# Predicted binding of an antibody Fv to an Oceanospirillales HPt domain

## The target and its site

The target was an HPt domain-containing protein from Oceanospirillales, possibly a single domain of a longer protein. HPt domains pass phosphoryl groups between proteins in bacterial signalling.

Target sequence: MLEEIMEDEFPELIQVYIADSDPRIKALQQALDAKDCTELRHISHSFKGASGNIAALPLADLCFKLEEEARNDSLENITSLISRIDNEYQSVRSILLSLVS

The structures described here were modelled and the outcomes computed from them; nothing was measured, so every binding effect is a prediction.

The binder was an antibody Fv, with its heavy chain marked H: and its light chain L:. Residues are numbered sequentially along each chain.

Starting sequence: VH: DVQLQESGPSLVKPSQTLSLTCSVTGDSITDGFWSWIRKFPGNRLEYMGYVSISGITFYNPSLKSRISITRDTSKNQYYLDLNSVTTEDTATYYCANGPGQYWGQGTLVTVSA VL: DIVLTQSPATLSVTPGNSVSLSCRASQSVSDFLHWYQQKSHESPRLLIKFASESVSGIPSRFSGSGSGTDFTLSINSVETEDFGMYFCQQFATFPVTFGGGTKLEIK

Co-folded model of the target and the binder:
Amino acid sequence: MLEEIMEDEFPELIQVYIADSDPRIKALQQALDAKDCTELRHISHSFKGASGNIAALPLADLCFKLEEEARNDSLENITSLISRIDNEYQSVRSILLSLVS
Amino acid sequence: DVQLQESGPSLVKPSQTLSLTCSVTGDSITDGFWSWIRKFPGNRLEYMGYVSISGITFYNPSLKSRISITRDTSKNQYYLDLNSVTTEDTATYYCANGPGQYWGQGTLVTVSA
Amino acid sequence: DIVLTQSPATLSVTPGNSVSLSCRASQSVSDFLHWYQQKSHESPRLLIKFASESVSGIPSRFSGSGSGTDFTLSINSVETEDFGMYFCQQFATFPVTFGGGTKLEIK
């Protein structure tokens, strides 16, 4: 499915997505450690958009959920939500790498 | 608050192109992904496709040869073109944010000779 | 495509009673499933996200459960305003798909 959409630019799109998103996982944890809801919101917003660009819809919607939690200053479940985002990202990352190998 | 509104013709003849506009207020269409969803008579929903924050499109394979989703960021609008329609394309068409966080009011399009 | 099978197709209930609506996926969708309500002459509205998460502005009598392939929407003490259509939607795998719906009607 994803391969068919962007054949000529697909490896470059994947490489950019991973290069941008690996740091996003670390930045989310750092923002949580600092209890920085503004930074959590900004990172999750960016991650949501990037994930939609590659049809990673579960990840995009998890990022939307994090964005809403951070907008409301609701820190209670954000630790587990970032863990879910990390797990889903690793799954997406693995699939994307297999498509360009 | 995000609001979406569909506009376009309510009657289209077979073999023609169905063209709809979604006007978005309360958010920029560059800040999320924007979908077209339709509901057939008999209450069956079909997710038609979306346009991403970067303008990349993803279409339901059932429609891929006939569907085009485009946008005009200066008007904060996105569009549906569905080519070569038949009476089986008669449905209520909705624009939506993401998988369905926000929905437009819906517009009934009838395909009839 | 992932097929979502909703049952029953129609559920008749007396207001005040509790009901459960079923959605079954043809393969695992984890908890990447949303529930929508659509009343007559209205657009669908998001009711439950991620199988079980509440949505702001939705009455607490609505709850969801399940993961993988089997999902349940529960309505405790149905009110007359709850009658209408209910749809499940998976977004684990593109294309996004919907169940065929359950009509909740007055007995």

The modelled site lay mostly on helices. The heavy chain covered the stretch around G49, G52 and N53, where H:Y50 hydrogen-bonded to the backbone of G52 and H:S52 and H:S54 to N53. The light chain covered P58, D61 and L62, and placed acidic residues near the basic K65 and R84. Nonpolar and charged surfaces therefore sat side by side.

## CDR-H2 over G49, G52 and N53

The binder with H:I53->M, a CDR-H2 mutation, was predicted to be a stronger hit than the parent sequence, here the starting design. H:I53 had packed on G49 alone, whereas H:M53 reached H45 and K48 as well. The longer, flexible nonpolar side chain probably covered more of the helix. A backbone hydrogen bond from H:S54 to N53 was lost, but its side-chain bond remained. H:M53 was carried forward.

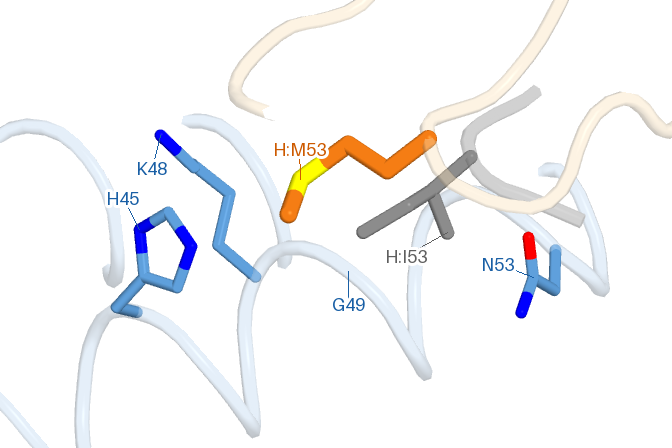
Close-up of H:I53->M with the old side chain in gray, the new one in orange and target residues H45, K48, G49 and N53 in blue. Throughout, dashed lines are the polar contacts of just the one model drawn; the text follows the consensus of the predictions, so the two can differ.

With H:Y50->E and H:S52->G taken on together, also in CDR-H2, the binder's engagement with the target was expected to be severely impaired. In the parent sequence, H:Y50 bonded to the backbone of G52 and packed on L57, while H:S52 bonded to N53 and packed against it. The model gave no reliable placement for either replacement. Glutamate brings charge in place of an aromatic ring, and glycine has no side chain to offer N53; either change could have contributed, and the pair does not separate them. The parent sequence was kept.

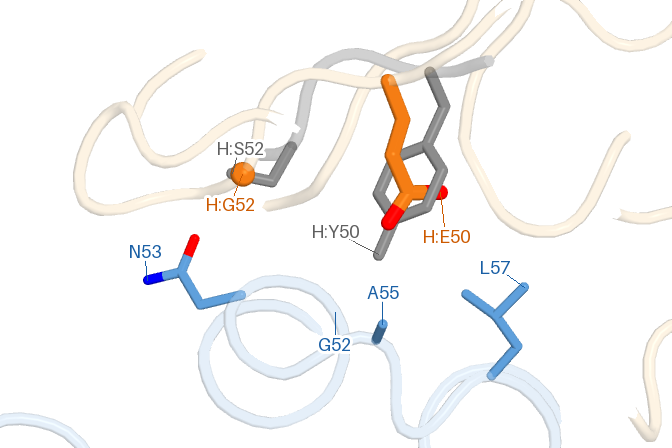
Close-up of H:Y50->E and H:S52->G with target residues G52, N53, A55 and L57.

## The light chain at K65 and D61, and the F64 edge

With L:E53->R in CDR-L2 and L:F91->Y in CDR-L3 in place, the binder was predicted to underperform the parent sequence. L:E53 had formed salt bridges with K65 and R84; L:R53 lost both and came only marginally near N77. L:Y91 kept the packing on P58 and D61 and added a hydrogen bond to D61. A likely reason for the decline was the positive charge placed near two basic target residues, although the separate effect of tyrosine remained unknown. Neither mutation was kept.

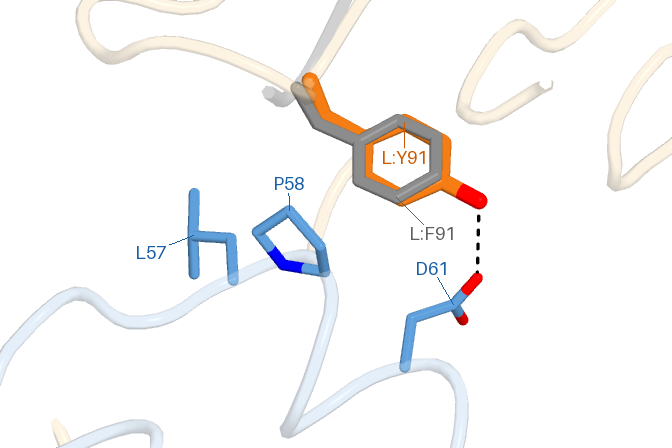
Close-up of L:F91->Y with target residues L57, P58 and D61.

For H:F58->I in CDR-H2 combined with H:P99->R in CDR-H3, the model expected binding to rise. H:F58 had packed on I5, N53, I54 and A55, and H:I58 kept only I5. H:P99 had packed on D61, while H:R99 packed on F64 instead. Elsewhere, L:F50 gained K65, L:F91 gained L57 and L:F94 gained A55, but H:D31 lost its contacts with H45 and K48. These mixed changes do not explain the gain, nor do they show which mutation mattered. Both were carried forward.

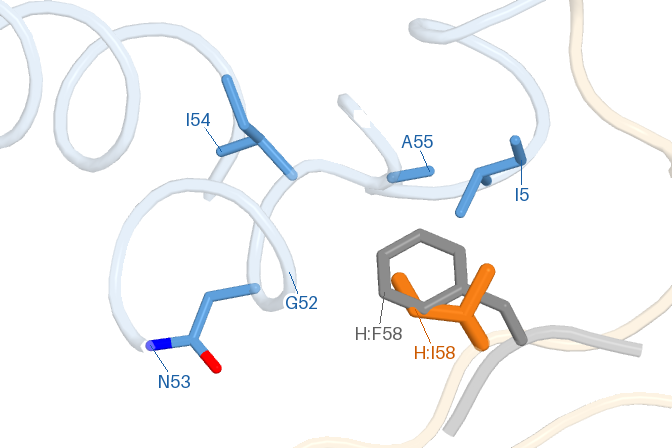
Close-up of H:F58->I with target residues I5, G52, N53, I54 and A55.

Against the updated parent sequence, L:F91->L in CDR-L3 likely lost on binding. Both side chains packed on L57, P58 and D61, so the list of partners did not change. Leucine is smaller and lacks an aromatic ring, and it may have filled this patch less well. The packing of L:F50 on K65 also disappeared, while L:F32 gained L62 and L:F94 gained L57. Phenylalanine stayed.

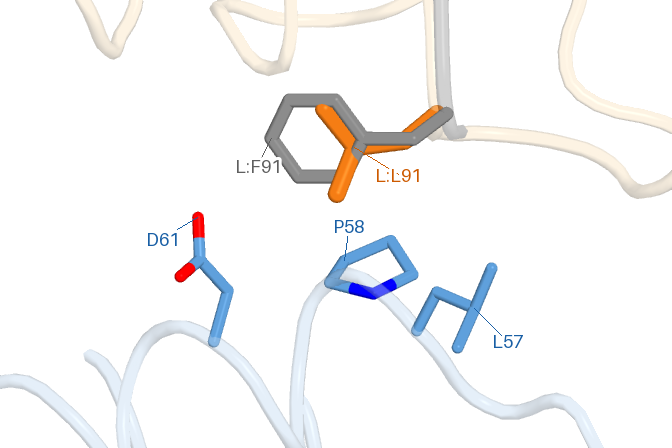
Close-up of L:F91->L with target residues L57, P58 and D61.

The binder with L:E53->T and L:F91->L together was predicted to be a far weaker hit than the parent sequence. There, L:E53 formed a salt bridge with K65 and L:F91 packed on L57, P58 and D61; neither replacement was placed reliably. L:F91->L alone had given a smaller predicted loss against the same parent, so adding L:E53->T appeared to make matters worse. Threonine carries no charge to pair with K65, which may account for the extra loss. Both original residues were retained.

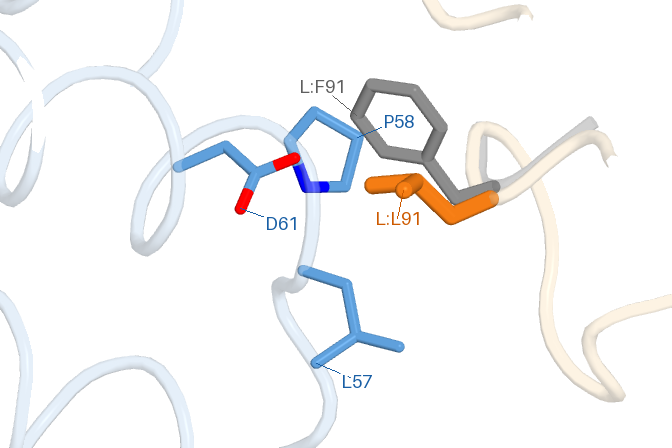
Close-up of L:F91->L, from the design that also carried L:E53->T, with target residues L57, P58 and D61.

With H:S54->V in CDR-H2 and H:R99->K in CDR-H3 adopted together, engagement with the target was likely to be impaired. H:S54 had hydrogen-bonded to N53, and H:V54 made only slight contact there. H:K99 still packed on F64, as H:R99 had. Valine's nonpolar side chain cannot replace the lost hydrogen bond, a plausible cause, but a contribution from lysine could not be excluded. The parent sequence did not change.

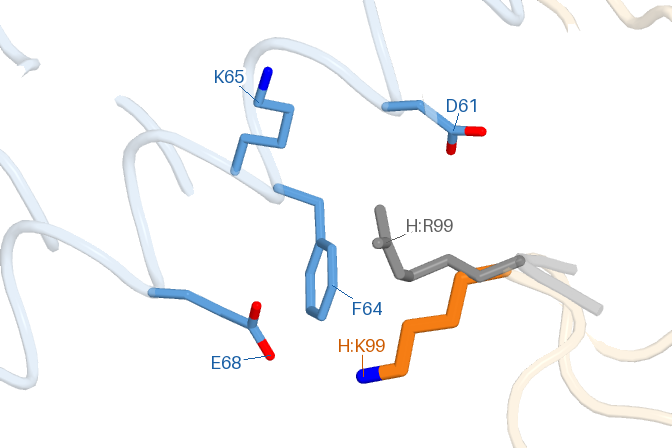
Close-up of H:R99->K with target residues D61, F64, K65 and E68.

With L:F94->V in place in CDR-L3, the binder was predicted to underperform the parent sequence. L:F94 had packed on I5 and A55; L:V94 packed on M1 instead. The smaller, non-aromatic side chain probably covered less nonpolar surface. H:I58 gained contact with A55, but this did not offset the predicted loss. L:F94 was retained.

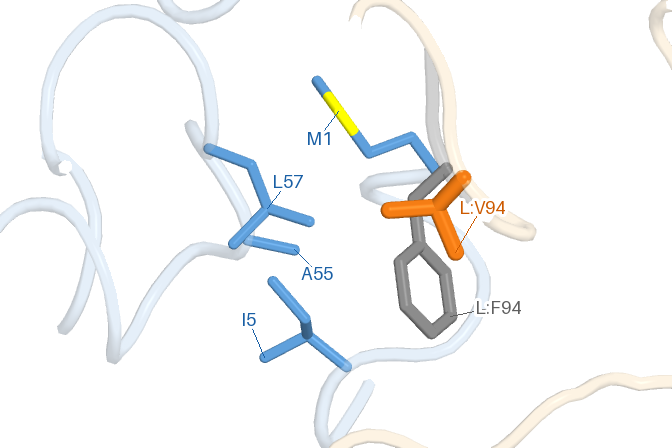
Close-up of L:F94->V with target residues M1, I5, A55 and L57.

## The central contacts around G52, N53 and L57

For H:S52->T in CDR-H2 together with L:V29->I in CDR-L1, the model expected binding to hold at about the parent level. H:T52 kept the hydrogen bond to N53 and added packing against it. Threonine retains serine's hydroxyl group, which fits the unchanged outcome. Position L:29 had no steady target contact before or after. The parent sequence was left as it was.

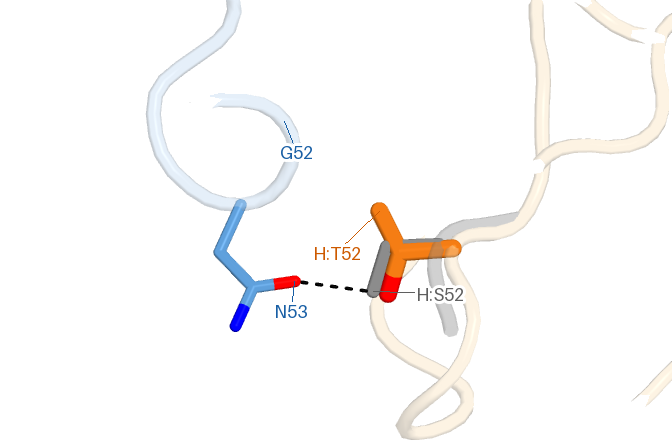
Close-up of H:S52->T with target residues G52 and N53.

Against the parent sequence, the CDR-H2 pair H:Y50->G and H:I56->W likely lost on binding by a wide margin. H:Y50 had bonded to the backbone of G52 and packed on G52 and L57, while H:I56 had packed on N53. Neither new residue was placed reliably. Glycine removes the whole tyrosine side chain, a likely source of loss, but the effect of the bulky tryptophan was not isolated. Neither mutation was carried forward.

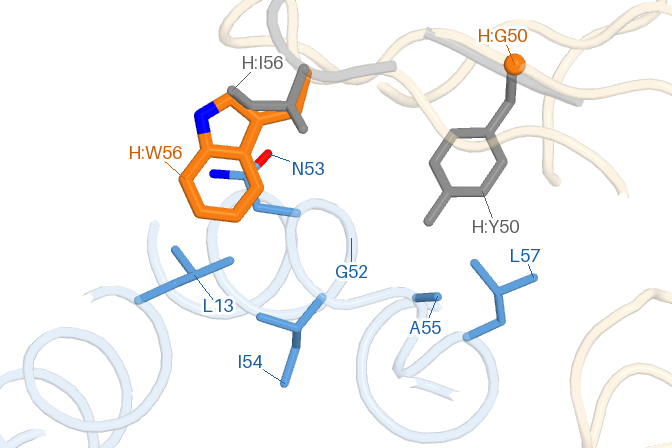
Close-up of H:Y50->G and H:I56->W, laid onto the earlier design's pose, with target residues L13, G52, N53, I54, A55 and L57.

The binder with H:F33->E in CDR-H1 and L:F32->L in CDR-L1 was predicted to be a much weaker hit than the parent sequence. H:F33 had packed on K48, G49, G52, L57 and A60, and L:F32 on P58 and E88. The model placed neither replacement with confidence. A charged glutamate probably suits the largely nonpolar surroundings of H:F33 poorly, though the light-chain change may also have contributed. Both phenylalanines remained.

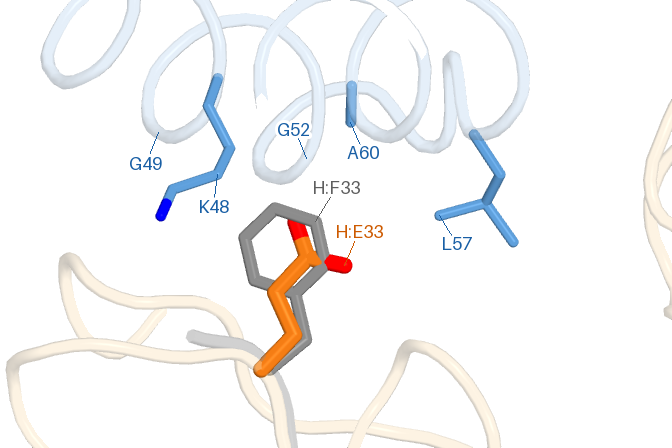
Close-up of H:F33->E, laid onto the earlier design's pose, with target residues K48, G49, G52, L57 and A60.

If the binder took on H:S54->R in CDR-H2, its engagement with the target was likely to be impaired. The hydrogen bond from H:S54 to N53 disappeared, leaving H:R54 with only a glancing contact. Arginine is polar, so polarity alone was not enough; its much larger size may have been a poor fit for serine's place. H:S54 was kept.

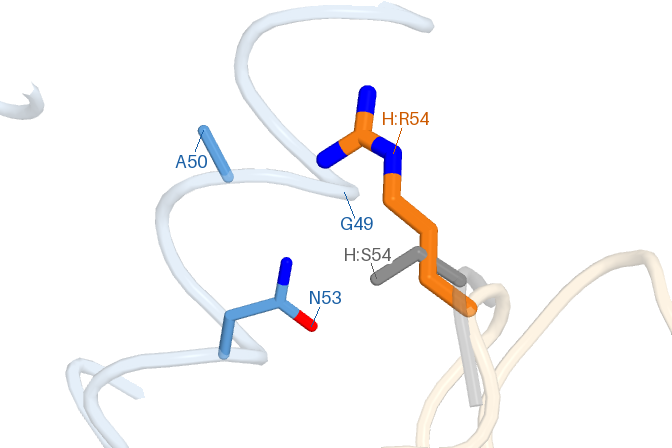
Close-up of H:S54->R with target residues G49, A50 and N53.

## The P58 and E88 edge, with neighboring loop positions

With H:G98->S in CDR-H3 and L:A92->R in CDR-L3 in place, the binder was predicted to outperform the parent sequence. L:A92 had only brushed P58, whereas L:R92 packed on it and formed a salt bridge with E88. That pairing of opposite charges is a plausible source of the gain. Position H:98 had no steady target contact in either design, but its contribution was not tested separately. Both mutations were carried forward.

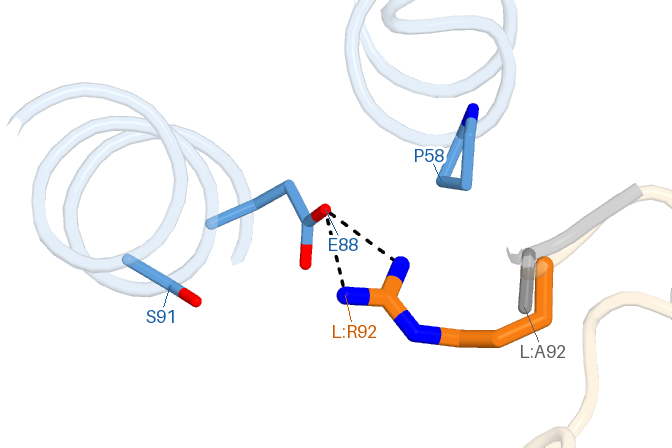
Close-up of L:A92->R with target residues P58, E88 and S91.

For L:V29->I in CDR-L1, tested alone on this new parent sequence, the model expected binding to hold. Neither side chain made a steady target contact, consistent with one modest nonpolar residue replacing another away from the interface. The valine stayed.

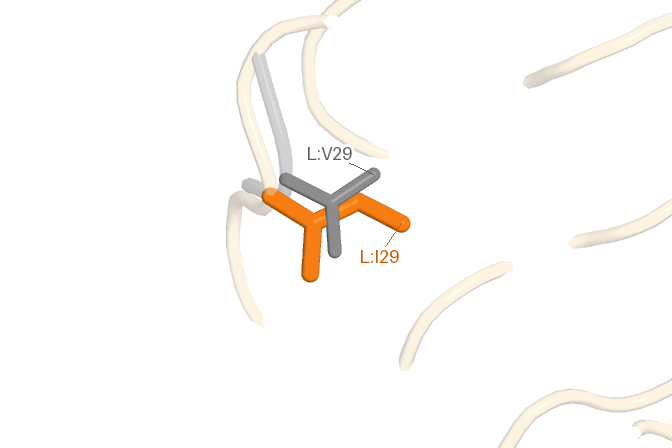
Close-up of L:V29->I, with no target residue close enough to be drawn.

Against the parent sequence, H:I56->L in CDR-H2 with L:R92->W in CDR-L3 likely lost on binding by a large margin. H:L56 still packed on N53, as H:I56 had. L:W92 gave up the salt bridge with E88 and made only faint contact with P58 and E88. Tryptophan has no positive charge to pair with E88, which probably contributed, although the contacts do not fully explain so large a drop. Neither mutation was adopted.

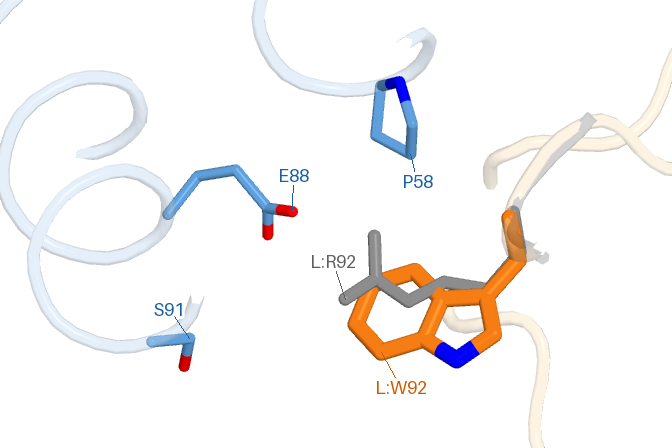
Close-up of L:R92->W with target residues P58, E88 and S91.

## The complete interface

The overall best design therefore carried H:I53->M, H:F58->I, H:G98->S, H:P99->R and L:A92->R. It was predicted to bind far better than the starting design, and its modelled interface was confident.

Final sequence: VH: DVQLQESGPSLVKPSQTLSLTCSVTGDSITDGFWSWIRKFPGNRLEYMGYVSMSGITIYNPSLKSRISITRDTSKNQYYLDLNSVTTEDTATYYCANSRGQYWGQGTLVTVSA VL: DIVLTQSPATLSVTPGNSVSLSCRASQSVSDFLHWYQQKSHESPRLLIKFASESVSGIPSRFSGSGSGTDFTLSINSVETEDFGMYFCQQFRTFPVTFGGGTKLEIK

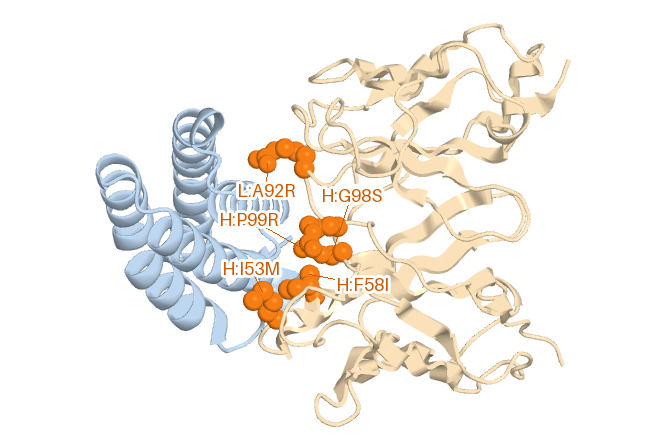
The whole final complex, with the target in pale blue, the binder in pale orange and the side chains that differ from the start as orange spheres.

## What this target wants from a binder

Around G49, G52 and N53, the predictions favored a long nonpolar side chain at H:53 and a small hydroxyl-bearing one at H:54. Arginine alone at H:54 was unfavorable, and valine also fared poorly in a pair. At H:52, serine served well and threonine appeared tolerable. Aromatic residues at H:50 and H:33 carried central contacts; designs replacing them with glutamate or glycine fell sharply, though always alongside a second mutation.

On the light chain, phenylalanine was favored over leucine at L:91 and over valine at L:94, each tested alone. Tyrosine at L:91 remained unresolved. Charge should complement the target: an acid at L:53 faced K65, and a base at L:92 faced E88. Arginine or threonine at L:53 and tryptophan at L:92 appeared in weaker designs, but never alone.

Isoleucine at H:58 and arginine at H:99 were favored as a pair, so their separate value is unknown, as is that of serine at H:98. L:29, away from the target, offered little leverage. The predictions thus favored keeping the aromatic contacts and the small polar contacts to N53, matching charges at the edges, and avoiding charge in nonpolar patches or bulk in place of H:S54.